Q: What is the target?

A: It is EspC, a type VII (ESX) excreted virulence factor from Micromonospora, or possibly one domain of it.

Q: Here is the target sequence: MGRESWLDVDPAGLAGLADRMTGVAERLAAVEWPDSGDLPATAGPDGRPLRDAATRWLDELPRTASELRELAGIVRQVAGSVRTVDEEMAAQLTRLLRDVSDGR

And the starting minibinder, 90 residues long: SSKEKLSLEDKLLISVIERVIRRYARDKGSGKAEELLKILESAKSKATKEDLKAGMNQIIDLAEEEKTEDDSEVVDFFIKILKPLIKLLN

Predicted starting complex, target first:
Amino acid sequence: MGRESWLDVDPAGLAGLADRMTGVAERLAAVEWPDSGDLPATAGPDGRPLRDAATRWLDELPRTASELRELAGIVRQVAGSVRTVDEEMAAQLTRLLRDVSDGR
Amino acid sequence: SSKEKLSLEDKLLISVIERVIRRYARDKGSGKAEELLKILESAKSKATKEDLKAGMNQIIDLAEEEKTEDDSEVVDFFIKILKPLIKLLN
């Protein structure tokens, strides 16, 4: 194993993690989400319609699904090759793996 | 005592749920925004599905409590987003 310490997780475990991340993104995309377009134009605290805020709440779902797919791609790249991962990628992966395993 | 541990998929879904709740609290101007976020942080620390779901339902209850006639449709919309997310926790 000649890997750096931050790459202690084995490739099969990383590939499994990536597959499960992709699965969550697919489950989010499969839900029939409500439409914000018919909401009334009630003003929020910044004076803008709350309907616009509701659209942004809804948009978090595909944004997060896209981020999960992107992270899954990074995890697969690490699992499939012996390459130096930049500090940002390594920090993101470390936080994700810790959060998932600890339940915090 | 808790029964089912959170799966990997559940933990990933918690981050989605958290984003939606934080956006709601900020954008809607909830009079109970700090209470919502406190319940959210407590629910994130739970080790089981049952306790996590209970925390999420407390957030729905709080949103229902603060609902007014002027914002009721927007609050209902937030709840319509949350409920399917909670169901995905299996």

Where do they meet?

A: The binder's first and fourth helices lie against two helical stretches of the target, roughly L17 to L28 and L50 to L68, and the loop from V31 to T42. The site mixes hydrophobic side chains with charged ones. All structures and binding outcomes here are computed, with no experiment behind them.

Q: What does K28L do to the binder in the opening round?

A: K28 rests against target W57. With leucine, the modelled interface is about as good as before. The new side chain only grazes target R48, so the lysine's contact seems dispensable. The starting sequence remains the working design.

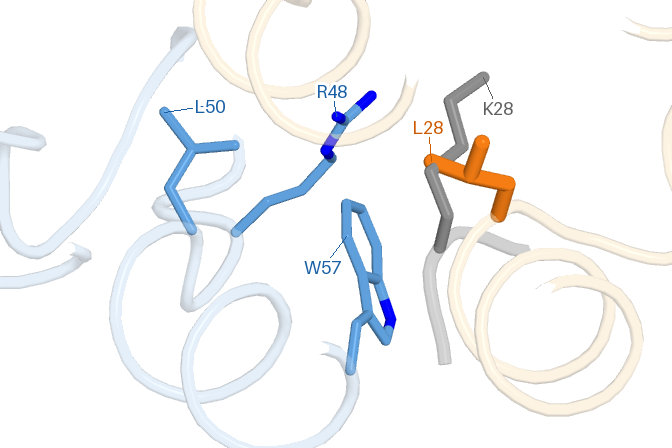
K28L beside target R48, L50 and W57, with the old side chain gray, the new one orange and target residues blue. These views use one predicted model apiece and draw its polar contacts as dashes; the text goes by what most predictions agree on, which may be fewer bonds.

Q: What about R19M with L85V?

A: R19 hydrogen-bonds to target T64 and forms a salt bridge with E67, while L85 touches target W33 and L61. The pair is predicted to bind far more weakly. Methionine meets target L61 but loses the polar links, and valine keeps only W33. Losing those links may matter, though neither substitution is isolated.

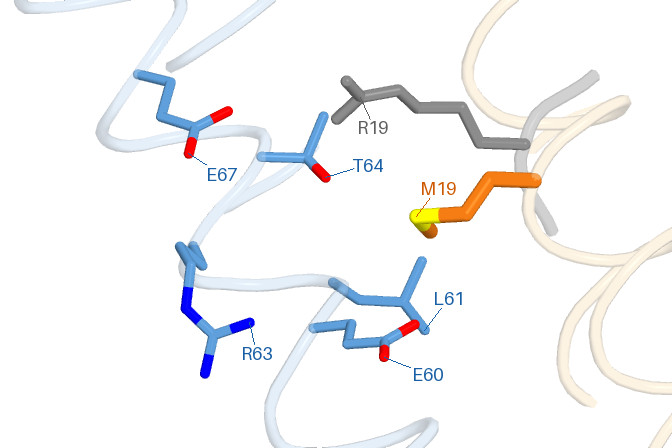
R19M with target E60, L61, R63, T64 and E67.

Q: And L88A?

A: L88 touches target V31 and makes a backbone hydrogen bond with target R27. Alanine is strongly disfavored by the calculation, which finds no reliable placement for the binder. Since alanine retains the backbone groups, the missing hydrophobic bulk is the likelier cause.

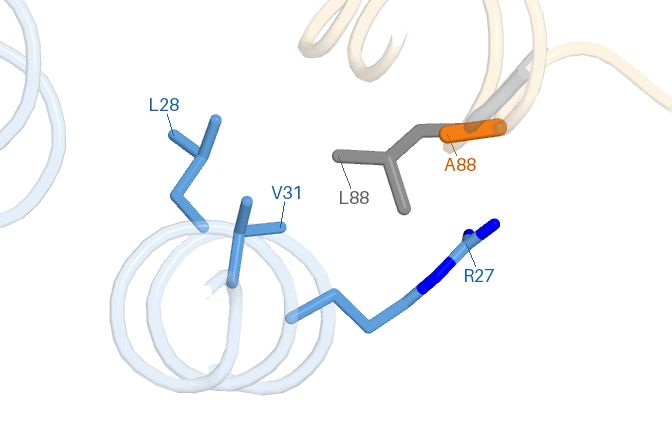
L88A overlaid on the earlier pose, with target R27, L28 and V31.

Q: How do V16I and E73I fare together?

A: V16 sits against target L28 and T64, and E73 against target P40. The modelled interface deteriorates. The binder shifts: I16 meets target E67, I73 still touches P40, and binder L8 loses its contacts. Extra bulk at position 16 may displace the first helix, but E73I could also contribute.

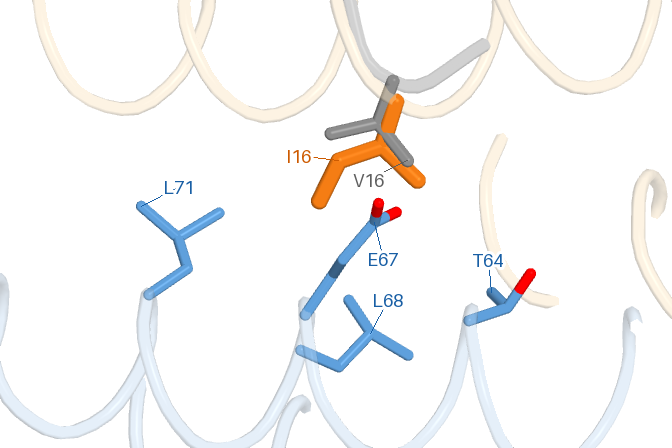
V16I, with the old binder overlaid on the new pose, near target T64, E67, L68 and L71.

Q: What happens with F77Y?

A: F77 nestles among target P34, D35, S36, L39, A54 and L58. This variant is less likely to bind, by the model. Tyrosine gains a hydrogen bond to the target's P34 backbone but loses L58. Accommodating the hydroxyl probably draws the ring away from that hydrophobic contact.

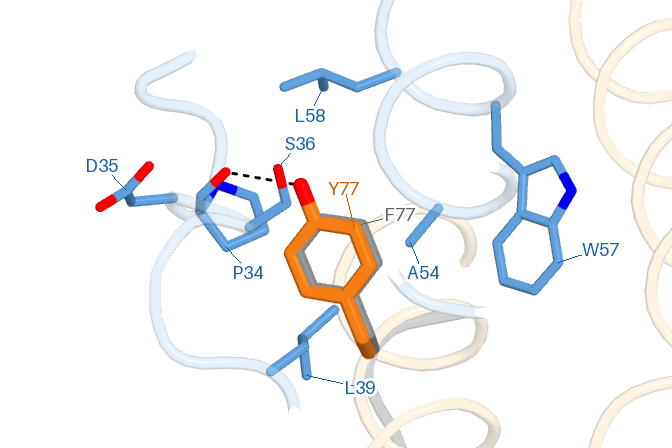
F77Y among target P34, D35, S36, L39, A54, W57 and L58.

Q: And E9R with K44R?

A: E9 touches target V24 and forms a salt bridge with target R20, whereas K44 only brushes target G103. Predicted binding is much weaker, and no dependable pose emerges. Placing a positive charge beside R20 is a plausible cause, although the paired substitution leaves that unproven.

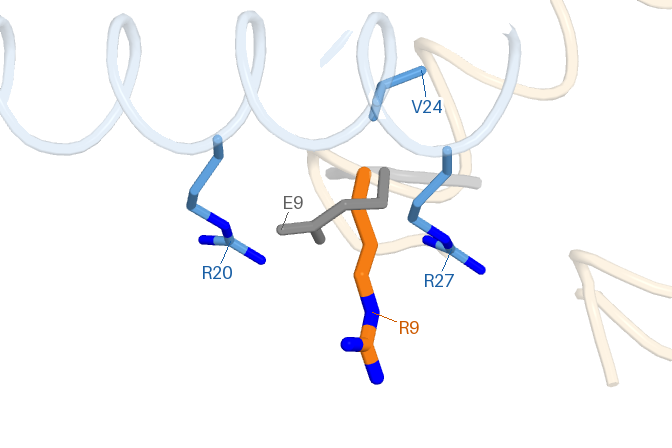
E9R overlaid on the earlier pose, with target R20, V24 and R27.

Q: What comes of L8D with F77N?

A: L8 lies against target L17, R20 and V100, and F77 fills the pocket between the target's loop and helix. The calculation heavily disfavors the pair and cannot settle on an arrangement. Both substitutions put polar groups where hydrophobic ones were, so either could be responsible.

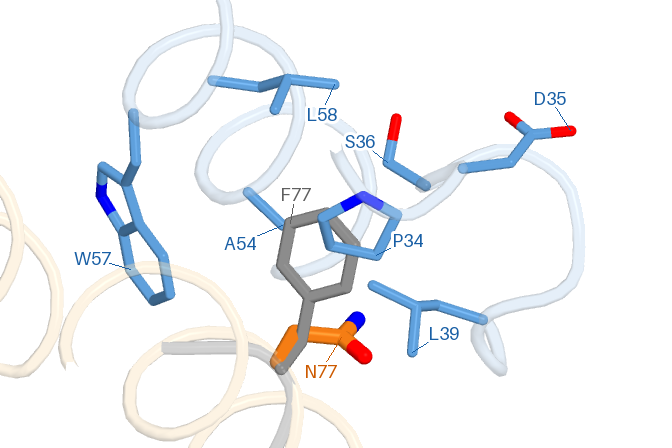
F77N overlaid on the earlier pose, with target P34, D35, S36, L39, A54, W57 and L58.

Q: How about D27L with F78D?

A: D27 touches target A53, forms a salt bridge with R56 and hydrogen-bonds to W57. F78 also leans on target W57. The variant is far less likely to bind, by the model, and its placement is uncertain. Leucine cannot make those polar bonds, and aspartate puts a charge where an aromatic ring was; their effects cannot be separated.

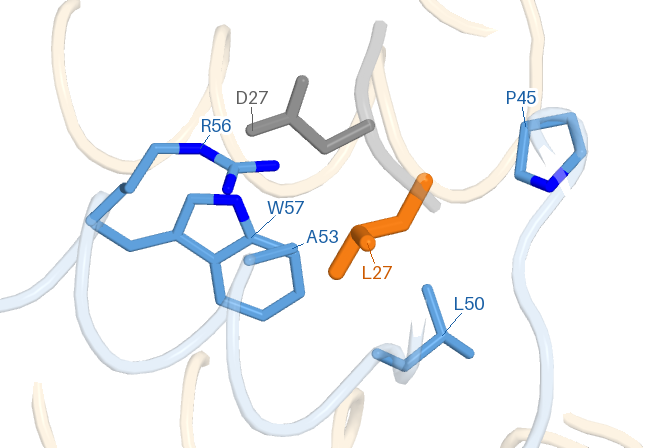
D27L overlaid on the earlier pose, with target P45, L50, A53, R56 and W57.

Q: What do R23Q and R26K do?

A: R23 contacts target W57, including through a backbone hydrogen bond, and forms a salt bridge with E60, but it sits near the target's positive R56 and R63. R26 has no lasting contact. Predicted binding is essentially unchanged, so the working design stays. Q23 still touches W57, and K26 has no regular partner. Losing attraction and repulsion together may roughly cancel.

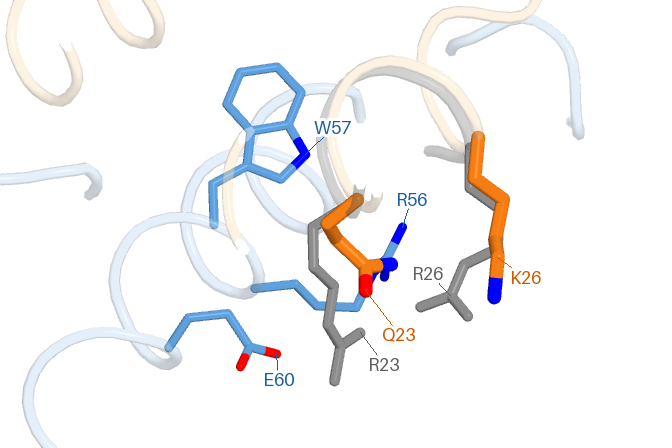
R23Q and R26K, with target R56, W57 and E60.

Q: And Y24M?

A: Y24 lies against target W57. The modelled interface deteriorates sharply. Methionine still reaches W57, but binder D27 and K28 no longer nestle against it, and binder L13 loses target L28. The rigid aromatic ring may organize this region in a way a flexible chain cannot.

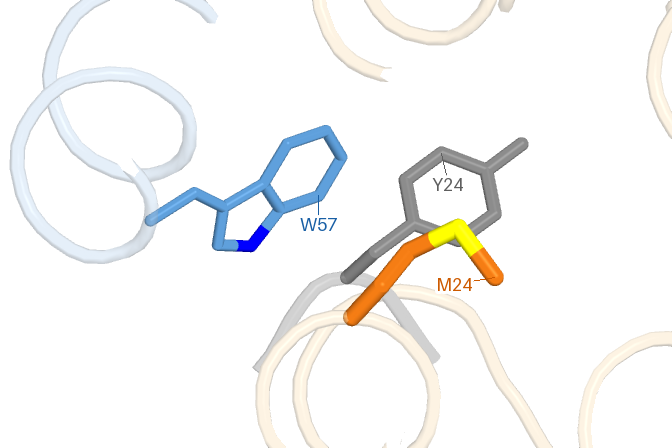
Y24M beside target W57.

Q: What does L85F do?

A: L85 touches target W33 and L61. The calculation shows no real preference, and leucine stays. Phenylalanine only skims W33, while binder V16 and V20 pick up target L61. That repacking may make up for the lost contact.

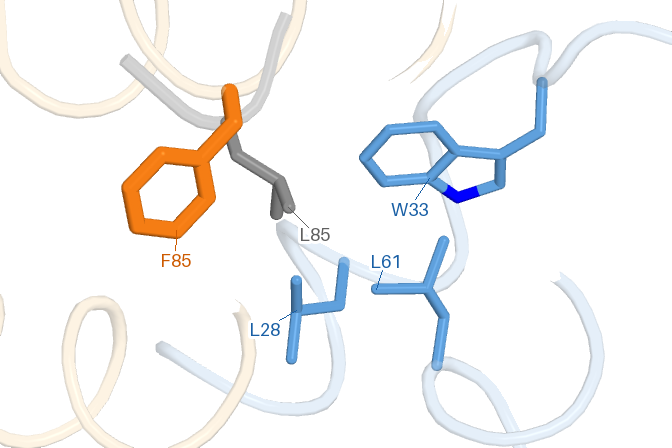
L85F with target L28, W33 and L61.

Q: What about F77L?

A: F77 occupies the pocket running from target P34 to L39, A54 and L58. With leucine the binder is predicted to bind far more weakly and has no trustworthy pose. Hydrophobicity alone seems insufficient: taken with the tyrosine result, this suggests the pocket suits a flat ring without a polar tip.

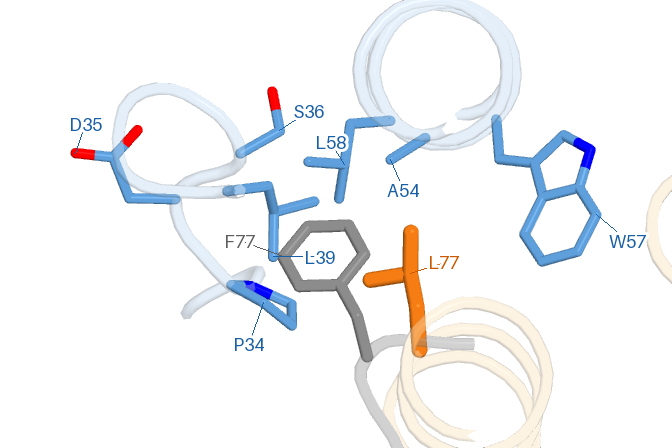
F77L overlaid on the earlier pose, with target P34, D35, S36, L39, A54, W57 and L58.

Q: And E73R?

A: E73 rests on target P40. The modelled interface holds about level, and the substitution is not kept. Arginine retains P40 and adds a hydrogen bond to the target's D38 backbone. The position appears to accept either charge, and the extra bond brings no evident gain.

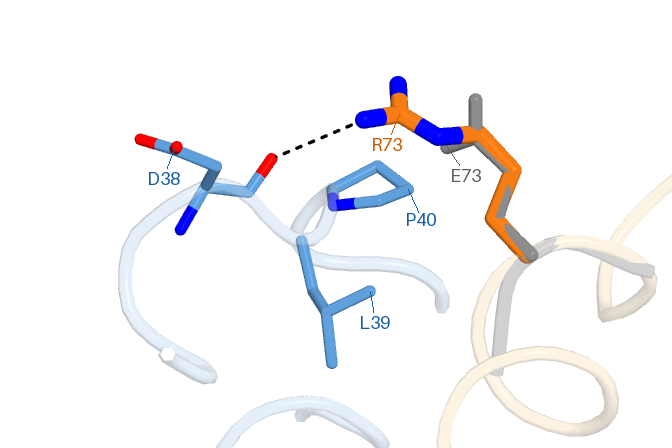
E73R with target D38, L39 and P40.

Q: How does R23Q fare alongside P84K?

A: R23 has its mixed surroundings of target W57, E60, R56 and R63, and P84 touches target V31 and W33. The pair is predicted to bind more tightly, and both substitutions enter the working design. Q23 lies against target R56 and W57. K84 keeps proline's partners, adds target P34 and hydrogen-bonds to the E32 backbone. Because R23Q made little difference alongside R26K, lysine's longer reach into the loop may explain the gain, but P84K is never tried alone.

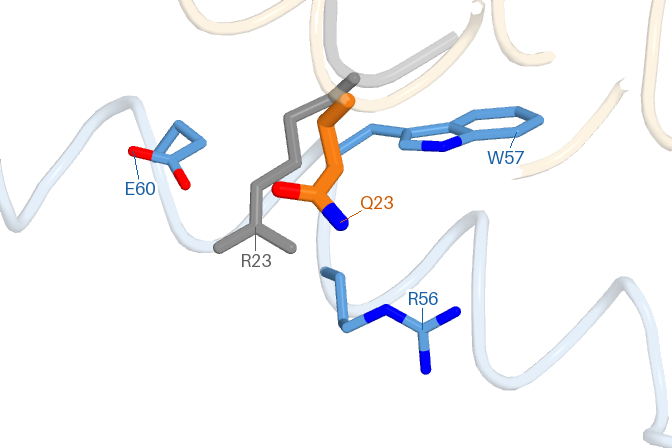
R23Q with target R56, W57 and E60.

Q: What does V16A do on that background?

A: V16 touches target L28 and T64. The modelled interface improves, and alanine is carried forward. It keeps both contacts, while binder V20 gains target L61 and binder I81 gains target W33. A smaller side chain may let the helices settle closer, consistent with the setback in the round containing V16I.

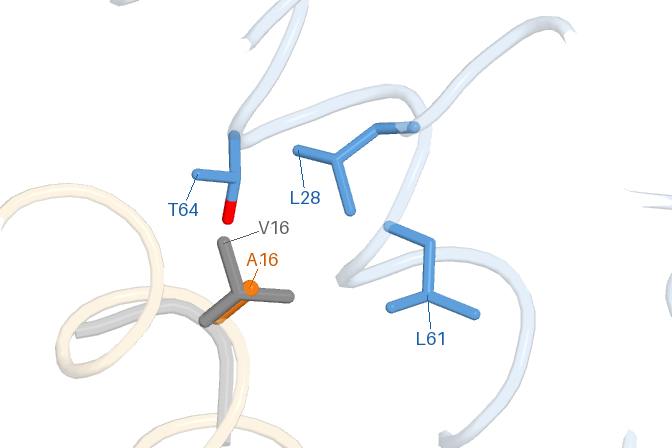
V16A with target L28, L61 and T64.

Q: And E18K?

A: E18 makes no persistent contact with the target. Predicted binding stays much the same, so glutamate remains. Lysine finds no regular partner either, which probably explains why reversing the charge matters so little.

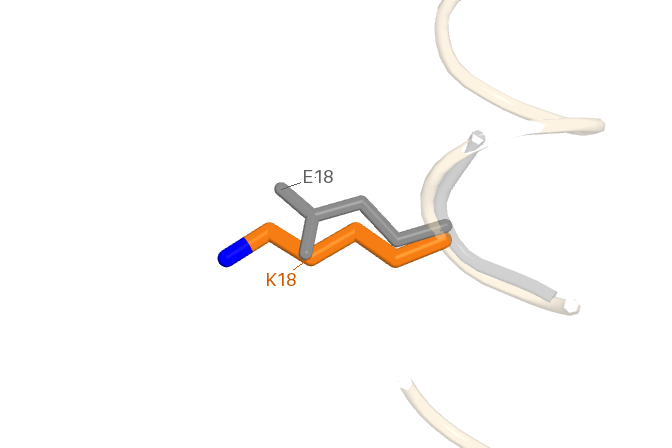
E18K, with no target residue close enough to draw.

Q: Which design comes out best overall?

A: The one carrying V16A, R23Q and P84K. The calculation favors it over the start and models its interface with confidence.

Its sequence is: SSKEKLSLEDKLLISAIERVIRQYARDKGSGKAEELLKILESAKSKATKEDLKAGMNQIIDLAEEEKTEDDSEVVDFFIKILKKLIKLLN

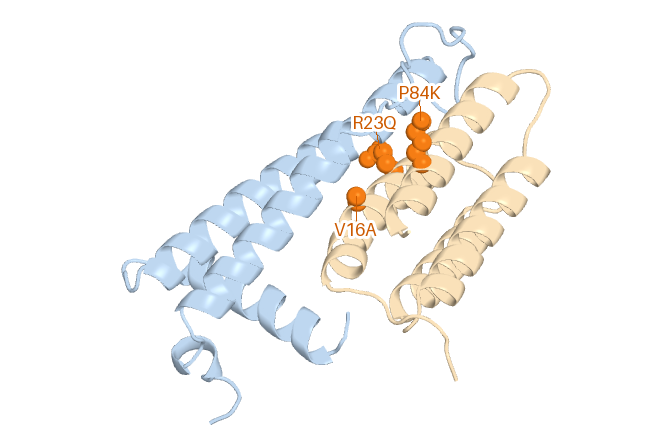
The final complex, target pale blue and binder pale orange, with side chains that differ from the start as orange spheres.

Q: What does this target want from a binder?

A: The predictions favor phenylalanine at binder position 77 for the pocket beside the target's loop, tyrosine at 24 against target W57, and leucine at 88 against target V31. They prefer small alanine at 16 and, as a pair, glutamine at 23 with lysine at 84.

With less certainty, since the evidence comes from paired substitutions, they favor keeping hydrophobic L8 and F78, along with binder E9, R19 and D27 opposite target R20, E67 and R56. Binder positions 18, 26, 28 and 73 tolerate some variation, and 85 accepts leucine or phenylalanine.

They argue against trimming the large hydrophobic anchors, adding a polar group at 77 and, more tentatively, crowding position 16 or breaking the complementary charge pairs at 9, 19 and 27.